Student: The target is a bacterial protein with a type IV Mrr restriction endonuclease domain: MPEVHSWKIYEDAARQVLVDIRQLLGLSSVEGKQNSNGKSGTTWELDAKAWREGSDGFLVIEVRRRTSGGLKQEDIAAIAYRILDVGASGGVVVSPLPLQKGAKIVAATADIAHVLLSPESTTESYLAEFMGRRFLGATVVETVNATDTCDAEVFGAKSNGV
The starting binder is a nanobody, numbered sequentially: QVQLVESGGGLVQAGGSLRLSCAASGITVSDFAMAWYRQDPGKQRALVARISIAGIIDYDDSVKGRFTISRDNAKNTVHLQMNSLKPEDTAVYYCNADTVALFLRYWGQGTQVTVSS

Structure prediction before any mutation:
Amino acid sequence: MPEVHSWKIYEDAARQVLVDIRQLLGLSSVEGKQNSNGKSGTTWELDAKAWREGSDGFLVIEVRRRTSGGLKQEDIAAIAYRILDVGASGGVVVSPLPLQKGAKIVAATADIAHVLLSPESTTESYLAEFMGRRFLGATVVETVNATDTCDAEVFGAKSNGV
Amino acid sequence: QVQLVESGGGLVQAGGSLRLSCAASGITVSDFAMAWYRQDPGKQRALVARISIAGIIDYDDSVKGRFTISRDNAKNTVHLQMNSLKPEDTAVYYCNADTVALFLRYWGQGTQVTVSS
Repeated sequence: MPEVHSWKIYEDAARQVLVDIRQLLGLSSVEGKQNSNGKSGTTWELDAKAWREGSDGFLVIEVRRRTSGGLKQEDIAAIAYRILDVGASGGVVVSPLPLQKGAKIVAATADIAHVLLSPESTTESYLAEFMGRRFLGATVVETVNATDTCDAEVFGAKSNGV
Repeated sequence: QVQLVESGGGLVQAGGSLRLSCAASGITVSDFAMAWYRQDPGKQRALVARISIAGIIDYDDSVKGRFTISRDNAKNTVHLQMNSLKPEDTAVYYCNADTVALFLRYWGQGTQVTVSS
């Protein structure tokens, strides 16, 4: 019973964050938990479904409250197959810990965004943190593509033994 | 600076062929889902063909068997081979680069395709 309550509160917070930032993400709507038929002939229960603006299809949204470790490659691969099977354009996975290395690679290939959401955070703090990562990501991509720019992150992080 | 530059549009007779090309700079096409959209006057852009990051291809039903999307990672280009063209294929065609993972989307300027009967 306590696990069911914690899981539902986390899922509701994740959905609300996506609703709150949907315009910044190019989403026209975010729908709650629902079943979707797969091309395989099975049915999938999606934690949420987000429609993209401009008839660009929809995204599968999966919430995984796992606090014992980051999501593994196999966890993301299962979501990737689900995206394919329901005919989605991509997906969003919401979880409280960073993805493991293999999971990051599969997420990139399957076009899955990872939203890192701590169980103790508020919706407002998630929005601020998510917007910060999105701006930094876009800035870094533009900076690297401009070919004239170096930043301290590129010089510093790789020189230390990992 | 990200740019998608389309070419290969123009006027063609019904039953003819065109090959649209999209040259990308500032991004690597293999990191994005690449697509061609069309826009009819007064309507929203509609998907024609898409190739995912993983290389999975999807077509609108109206063009299946006539159009072929391809991606050349070495040249950083995407193409749309348009065969058996019909007057209803007349539209402005846009190259699109899209990744959900960063919620980034880029568009080309569009190229006019006109199919005369």
Where does it sit?

Tutor: Mainly its CDR3 meets the target's charged R52, D56 and D111 and hydrophobic L25, L59 and A113. All structures and outcomes here are predictions, with no measured affinities behind them.

Student: The binder's I56, in CDR2, grazes target L84. Which way does I56P shift affinity?

Tutor: Neither way; affinity is likely about unchanged. The pose moves and proline finds no steady contact, suggesting the original contributes little.

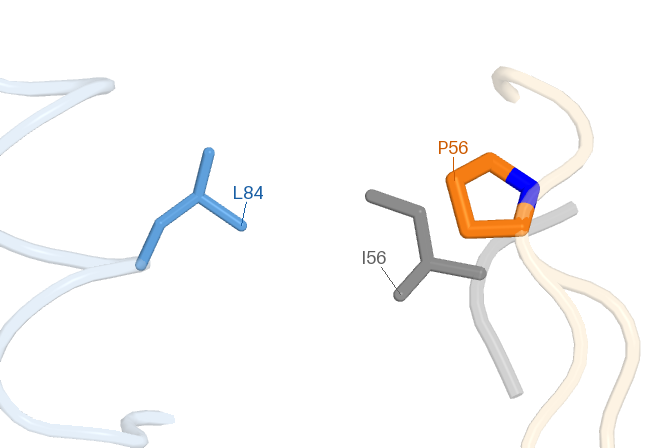
Binder I56P near target L84, with the old side chain gray, the new one orange and target residues blue. Dashes in these pictures mark polar contacts in a single prediction; the text goes by what most predictions agree on, which may be fewer bonds.

Student: In CDR3, T99 hydrogen-bonds to target D111. What happens with T99I?

Tutor: Binding probably deteriorates. Isoleucine meets target C150 in a shifted pose, while binder V100 and A101 lose their backbone hydrogen bonds to D111, which may explain the drop.

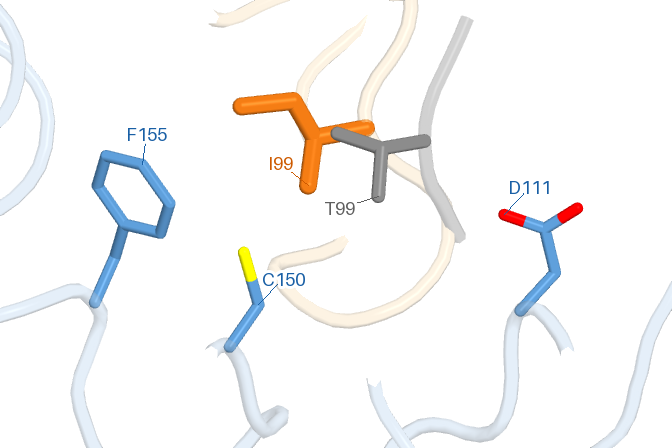
Binder T99I with target D111, C150 and F155.

Student: Also in CDR3, D98 forms a salt bridge with target R52, and A101's backbone bonds to target D111. How is binding affected by D98E/A101K?

Tutor: Negatively, by prediction, and the mutant cannot be placed reliably. Glutamate keeps the charge but is longer, and lysine adds bulk and positive charge; either could be responsible.

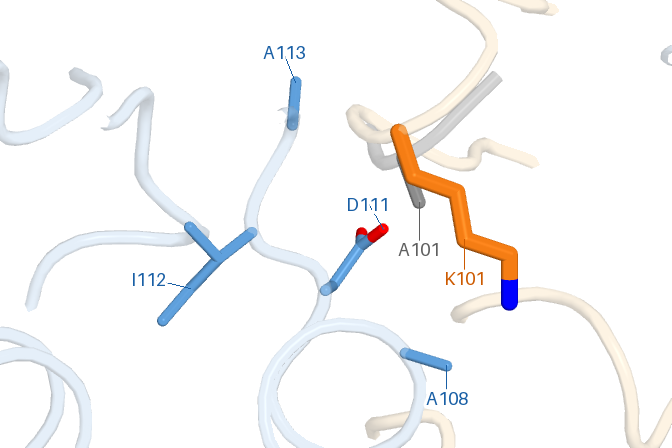
Binder A101K with target A108, D111, I112 and A113.

Student: Which way does affinity move with A101Y, at that same backbone contact?

Tutor: Likely neither way. The pose shifts, the bond to target D111 survives, and tyrosine rests against target A107 and A108. There seems to be room for a ring, but little reward.

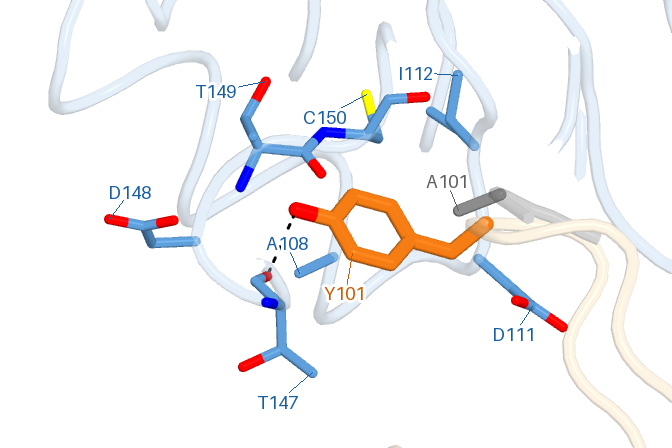
Binder A101Y with target A108, D111, I112 and T147 through C150.

Student: What happens when D98Q replaces the binder's partner for target R52?

Tutor: Binding probably deteriorates sharply, and no dependable pose emerges. Glutamine can hydrogen-bond but lacks the charge for a salt bridge.

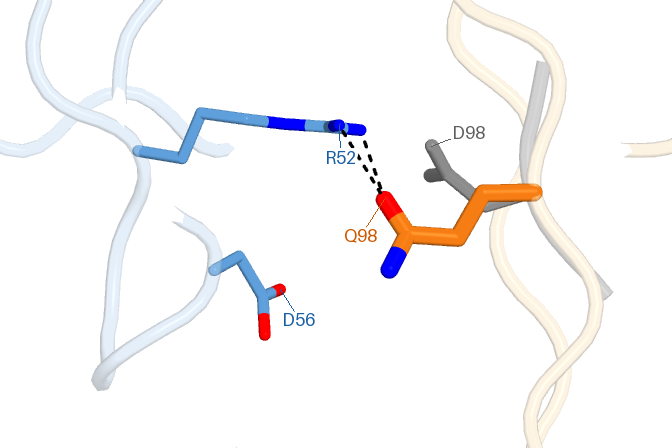
Binder D98Q with target R52 and D56.

Student: How is binding affected by D98L, at the same salt bridge?

Tutor: Very negatively, in the prediction, again with uncertain placement. Polar and greasy neutral replacements both fare badly, suggesting that the charge matters, even with the target's acidic D111 nearby.

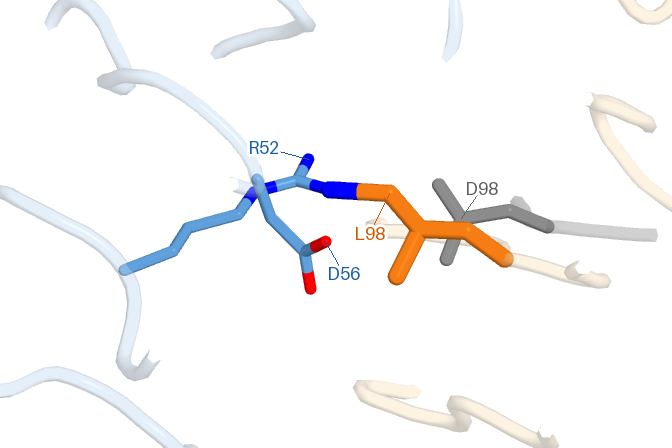
Binder D98L with target R52 and D56.

Student: The binder's G26, in CDR1, has no lasting target contact. Which way does G26Y shift affinity?

Tutor: Neither; it likely holds about level. Tyrosine only brushes target E142, so this position seems peripheral.

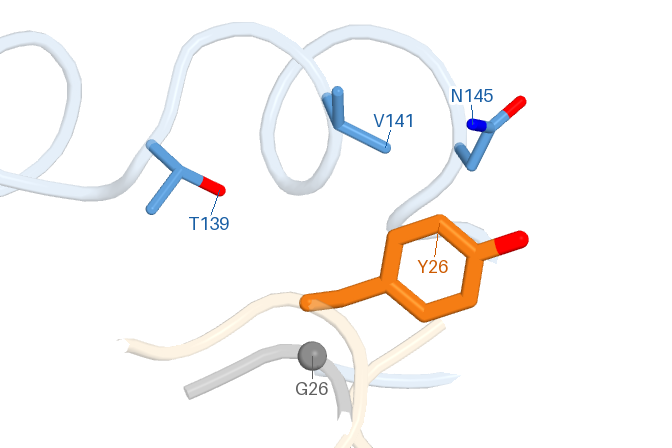
Binder G26Y with target T139, V141 and N145.

Student: CDR3's F103 lies against target L25 and A113, and its backbone bonds to target R134. What happens with G26D/F103N?

Tutor: Binding probably stays about level. Binder D26 finds no steady partner. In a shifted pose, N103 still touches target L25 and hydrogen-bonds to target R52 and the backbone of L24 and L25. These bonds may offset losing the ring and binder R105's salt bridge to target D56.

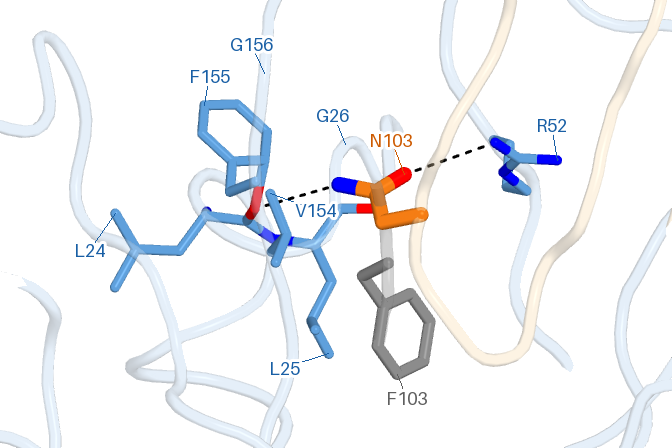
Binder F103N with target L24, L25, G26, R52 and V154 through G156.

Student: CDR2's A54 lightly touches target T109. How is binding affected by A54I?

Tutor: Negatively, according to the model. Isoleucine makes fuller contact with T109, but the pose moves. Perhaps the branched side chain crowds this spot; the contacts alone don't explain it.

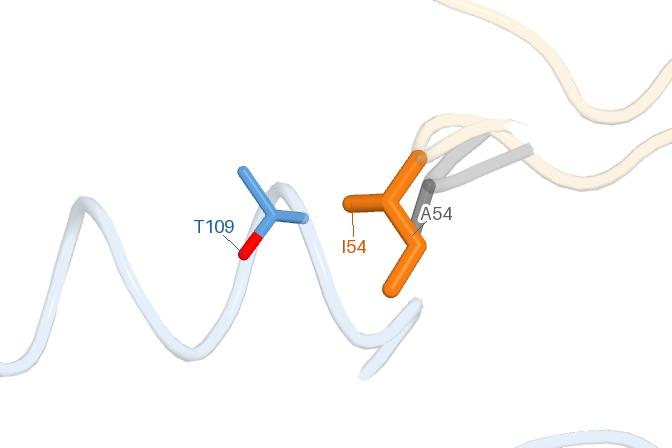
Binder A54I with target T109.

Student: Back to T99 and its hydrogen bond to target D111. Which way does T99K shift affinity?

Tutor: Upward; affinity likely rises, making this the current lead. Lysine only skims D111, but the pose adjusts: binder F103 reaches target V92, and binder R105 bonds to target G26's backbone. Positive charge may suit the acidic neighbor, and threonine's hydrogen bond appears dispensable.

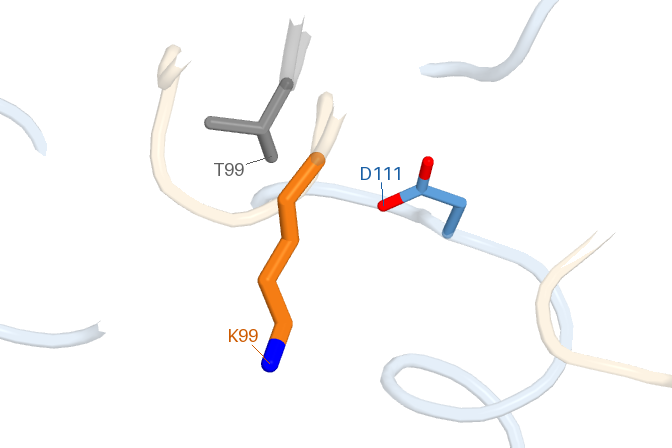
Binder T99K with target D111.

Student: Now F103 contacts target L25, V92 and A113, while CDR2's D58 has no steady partner. What happens on adding D58N/F103W?

Tutor: Binding probably improves, and both substitutions join the current lead. The pose shifts, and N58 grazes target K39. Tryptophan keeps the old contacts and adds target L59, E153, V154 and F155. Its larger ring plausibly covers the hydrophobic patch better, though neither substitution can be credited alone.

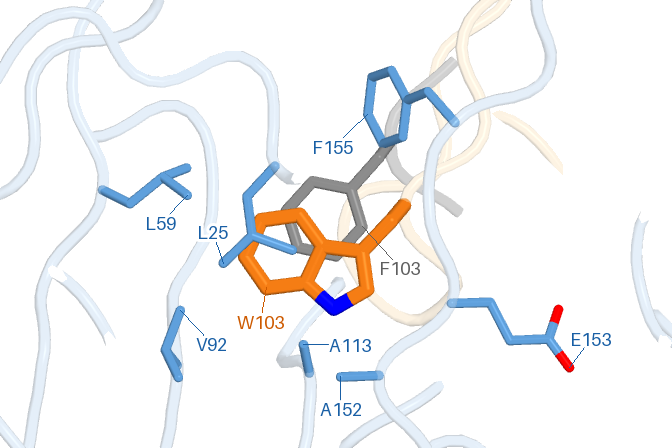
Binder F103W with target L25, L59, V92, A113, A152, E153 and F155.

Student: CDR3's V100 nestles against target L59 and D111, with a backbone bond to D111. How is binding affected by V100A?

Tutor: The predicted effect is strongly negative. The backbone bond remains, but the packing disappears and the pose moves. Alanine is presumably too small to fill the space beside L59.

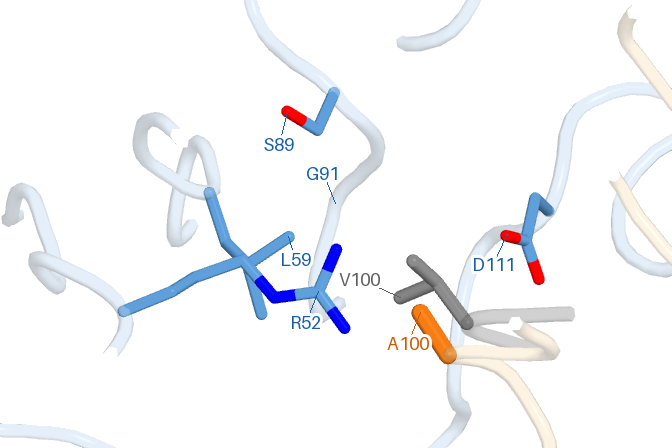
Binder V100A with target R52, L59, S89, G91 and D111.

Student: CDR2's I53 leans on target D111. Which way does I53E shift affinity?

Tutor: Downward; affinity likely drops steeply. In an altered pose, glutamate merely brushes target A108 and T109. Losing nonpolar packing and bringing an acid toward D111 could both hurt.

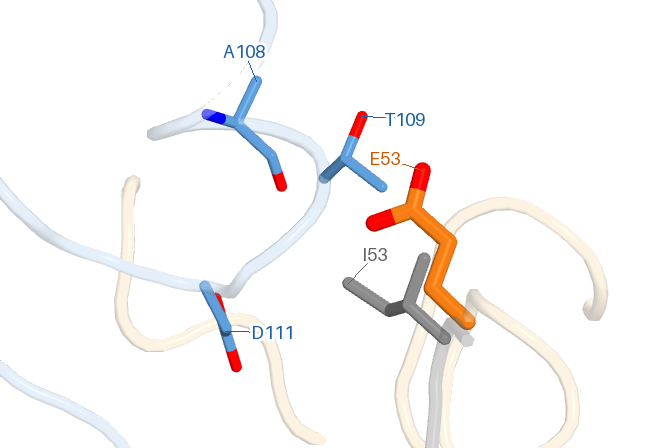
Binder I53E with target A108, T109 and D111.

Student: CDR3's R105 forms a salt bridge with target D56 but lies near the positive target R52. What happens with R105Q?

Tutor: Binding probably improves greatly, and this becomes the current lead. Glutamine just touches R52. The nanobody repositions, bringing framework Y37 and Q44 against target S55, while binder R45 makes a backbone-to-backbone bond with target G54. Relieved repulsion and these new contacts apparently outweigh the lost salt bridge.

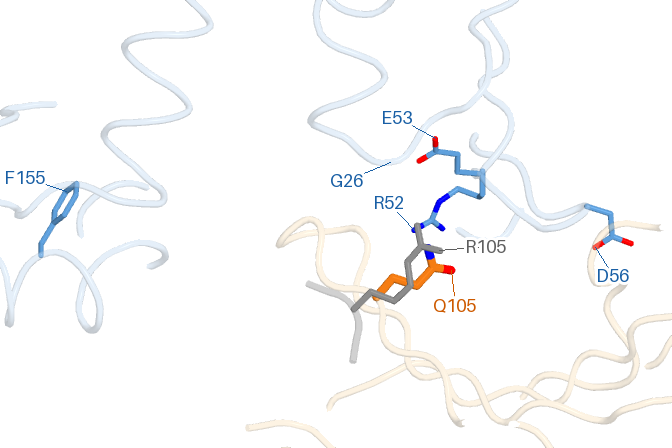
Binder R105Q with target G26, R52, E53, D56 and F155.

Student: K99 skims target D111, and V100 still sits against target L59 and D111. How is binding affected by K99Y/V100R?

Tutor: Very negatively, the model suggests, with no trustworthy placement. Arginine may be too long and charged for valine's niche beside target L59 and R52, but the tyrosine could also contribute.

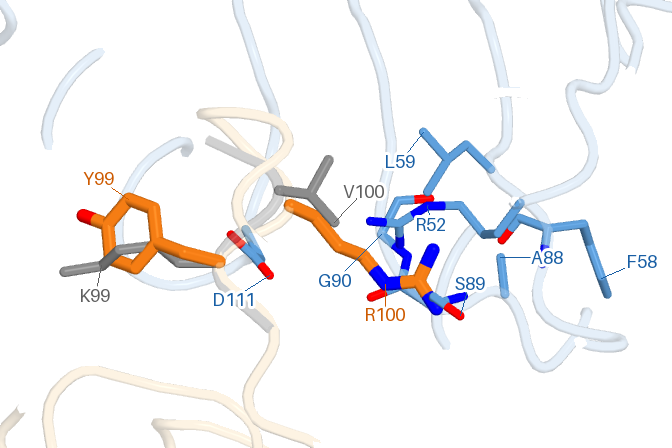
Binder K99Y/V100R laid onto the current lead's pose, with target R52, F58, L59, A88 through G90 and D111.

Student: Which design is best overall?

Tutor: The one carrying D58N/T99K/F103W/R105Q, predicted to bind far better than the start, with a confidently modelled interface: QVQLVESGGGLVQAGGSLRLSCAASGITVSDFAMAWYRQDPGKQRALVARISIAGIINYDDSVKGRFTISRDNAKNTVHLQMNSLKPEDTAVYYCNADKVALWLQYWGQGTQVTVSS

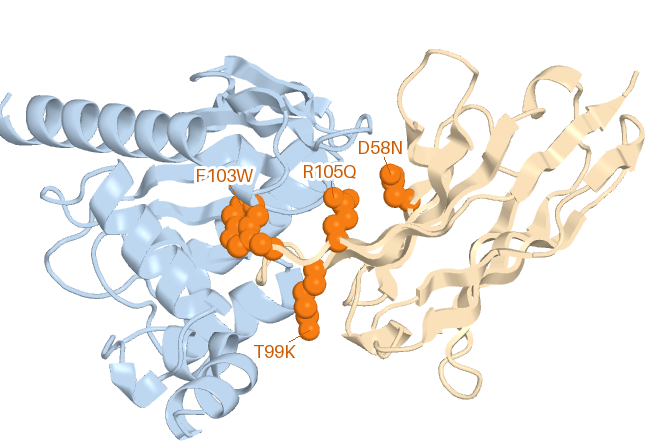
The final complex, with the target pale blue, the binder pale orange and side chains that differ from the start as orange spheres.

Student: So what does this target want from a binder?

Tutor: The predictions favor a CDR3 with aspartate at 98 facing target R52, valine at 100 against target L59, and backbone bonds from 100 and 101 to target D111. They favor lysine at 99, neutral glutamine at 105, and framework contacts along the target's G54 to D56 loop. The best design also has tryptophan at 103 against target L25, L59, V92, A113 and F130, together with asparagine at 58 bonding to target K39. In CDR2, nonpolar I53 and small A54 are preferred, while binder positions 26 and 56 seem tolerant.

They disfavor neutralizing 98, shrinking 100, isoleucine at 54 or 99, an acid at 53, and arginine at 105 beside the target's R52.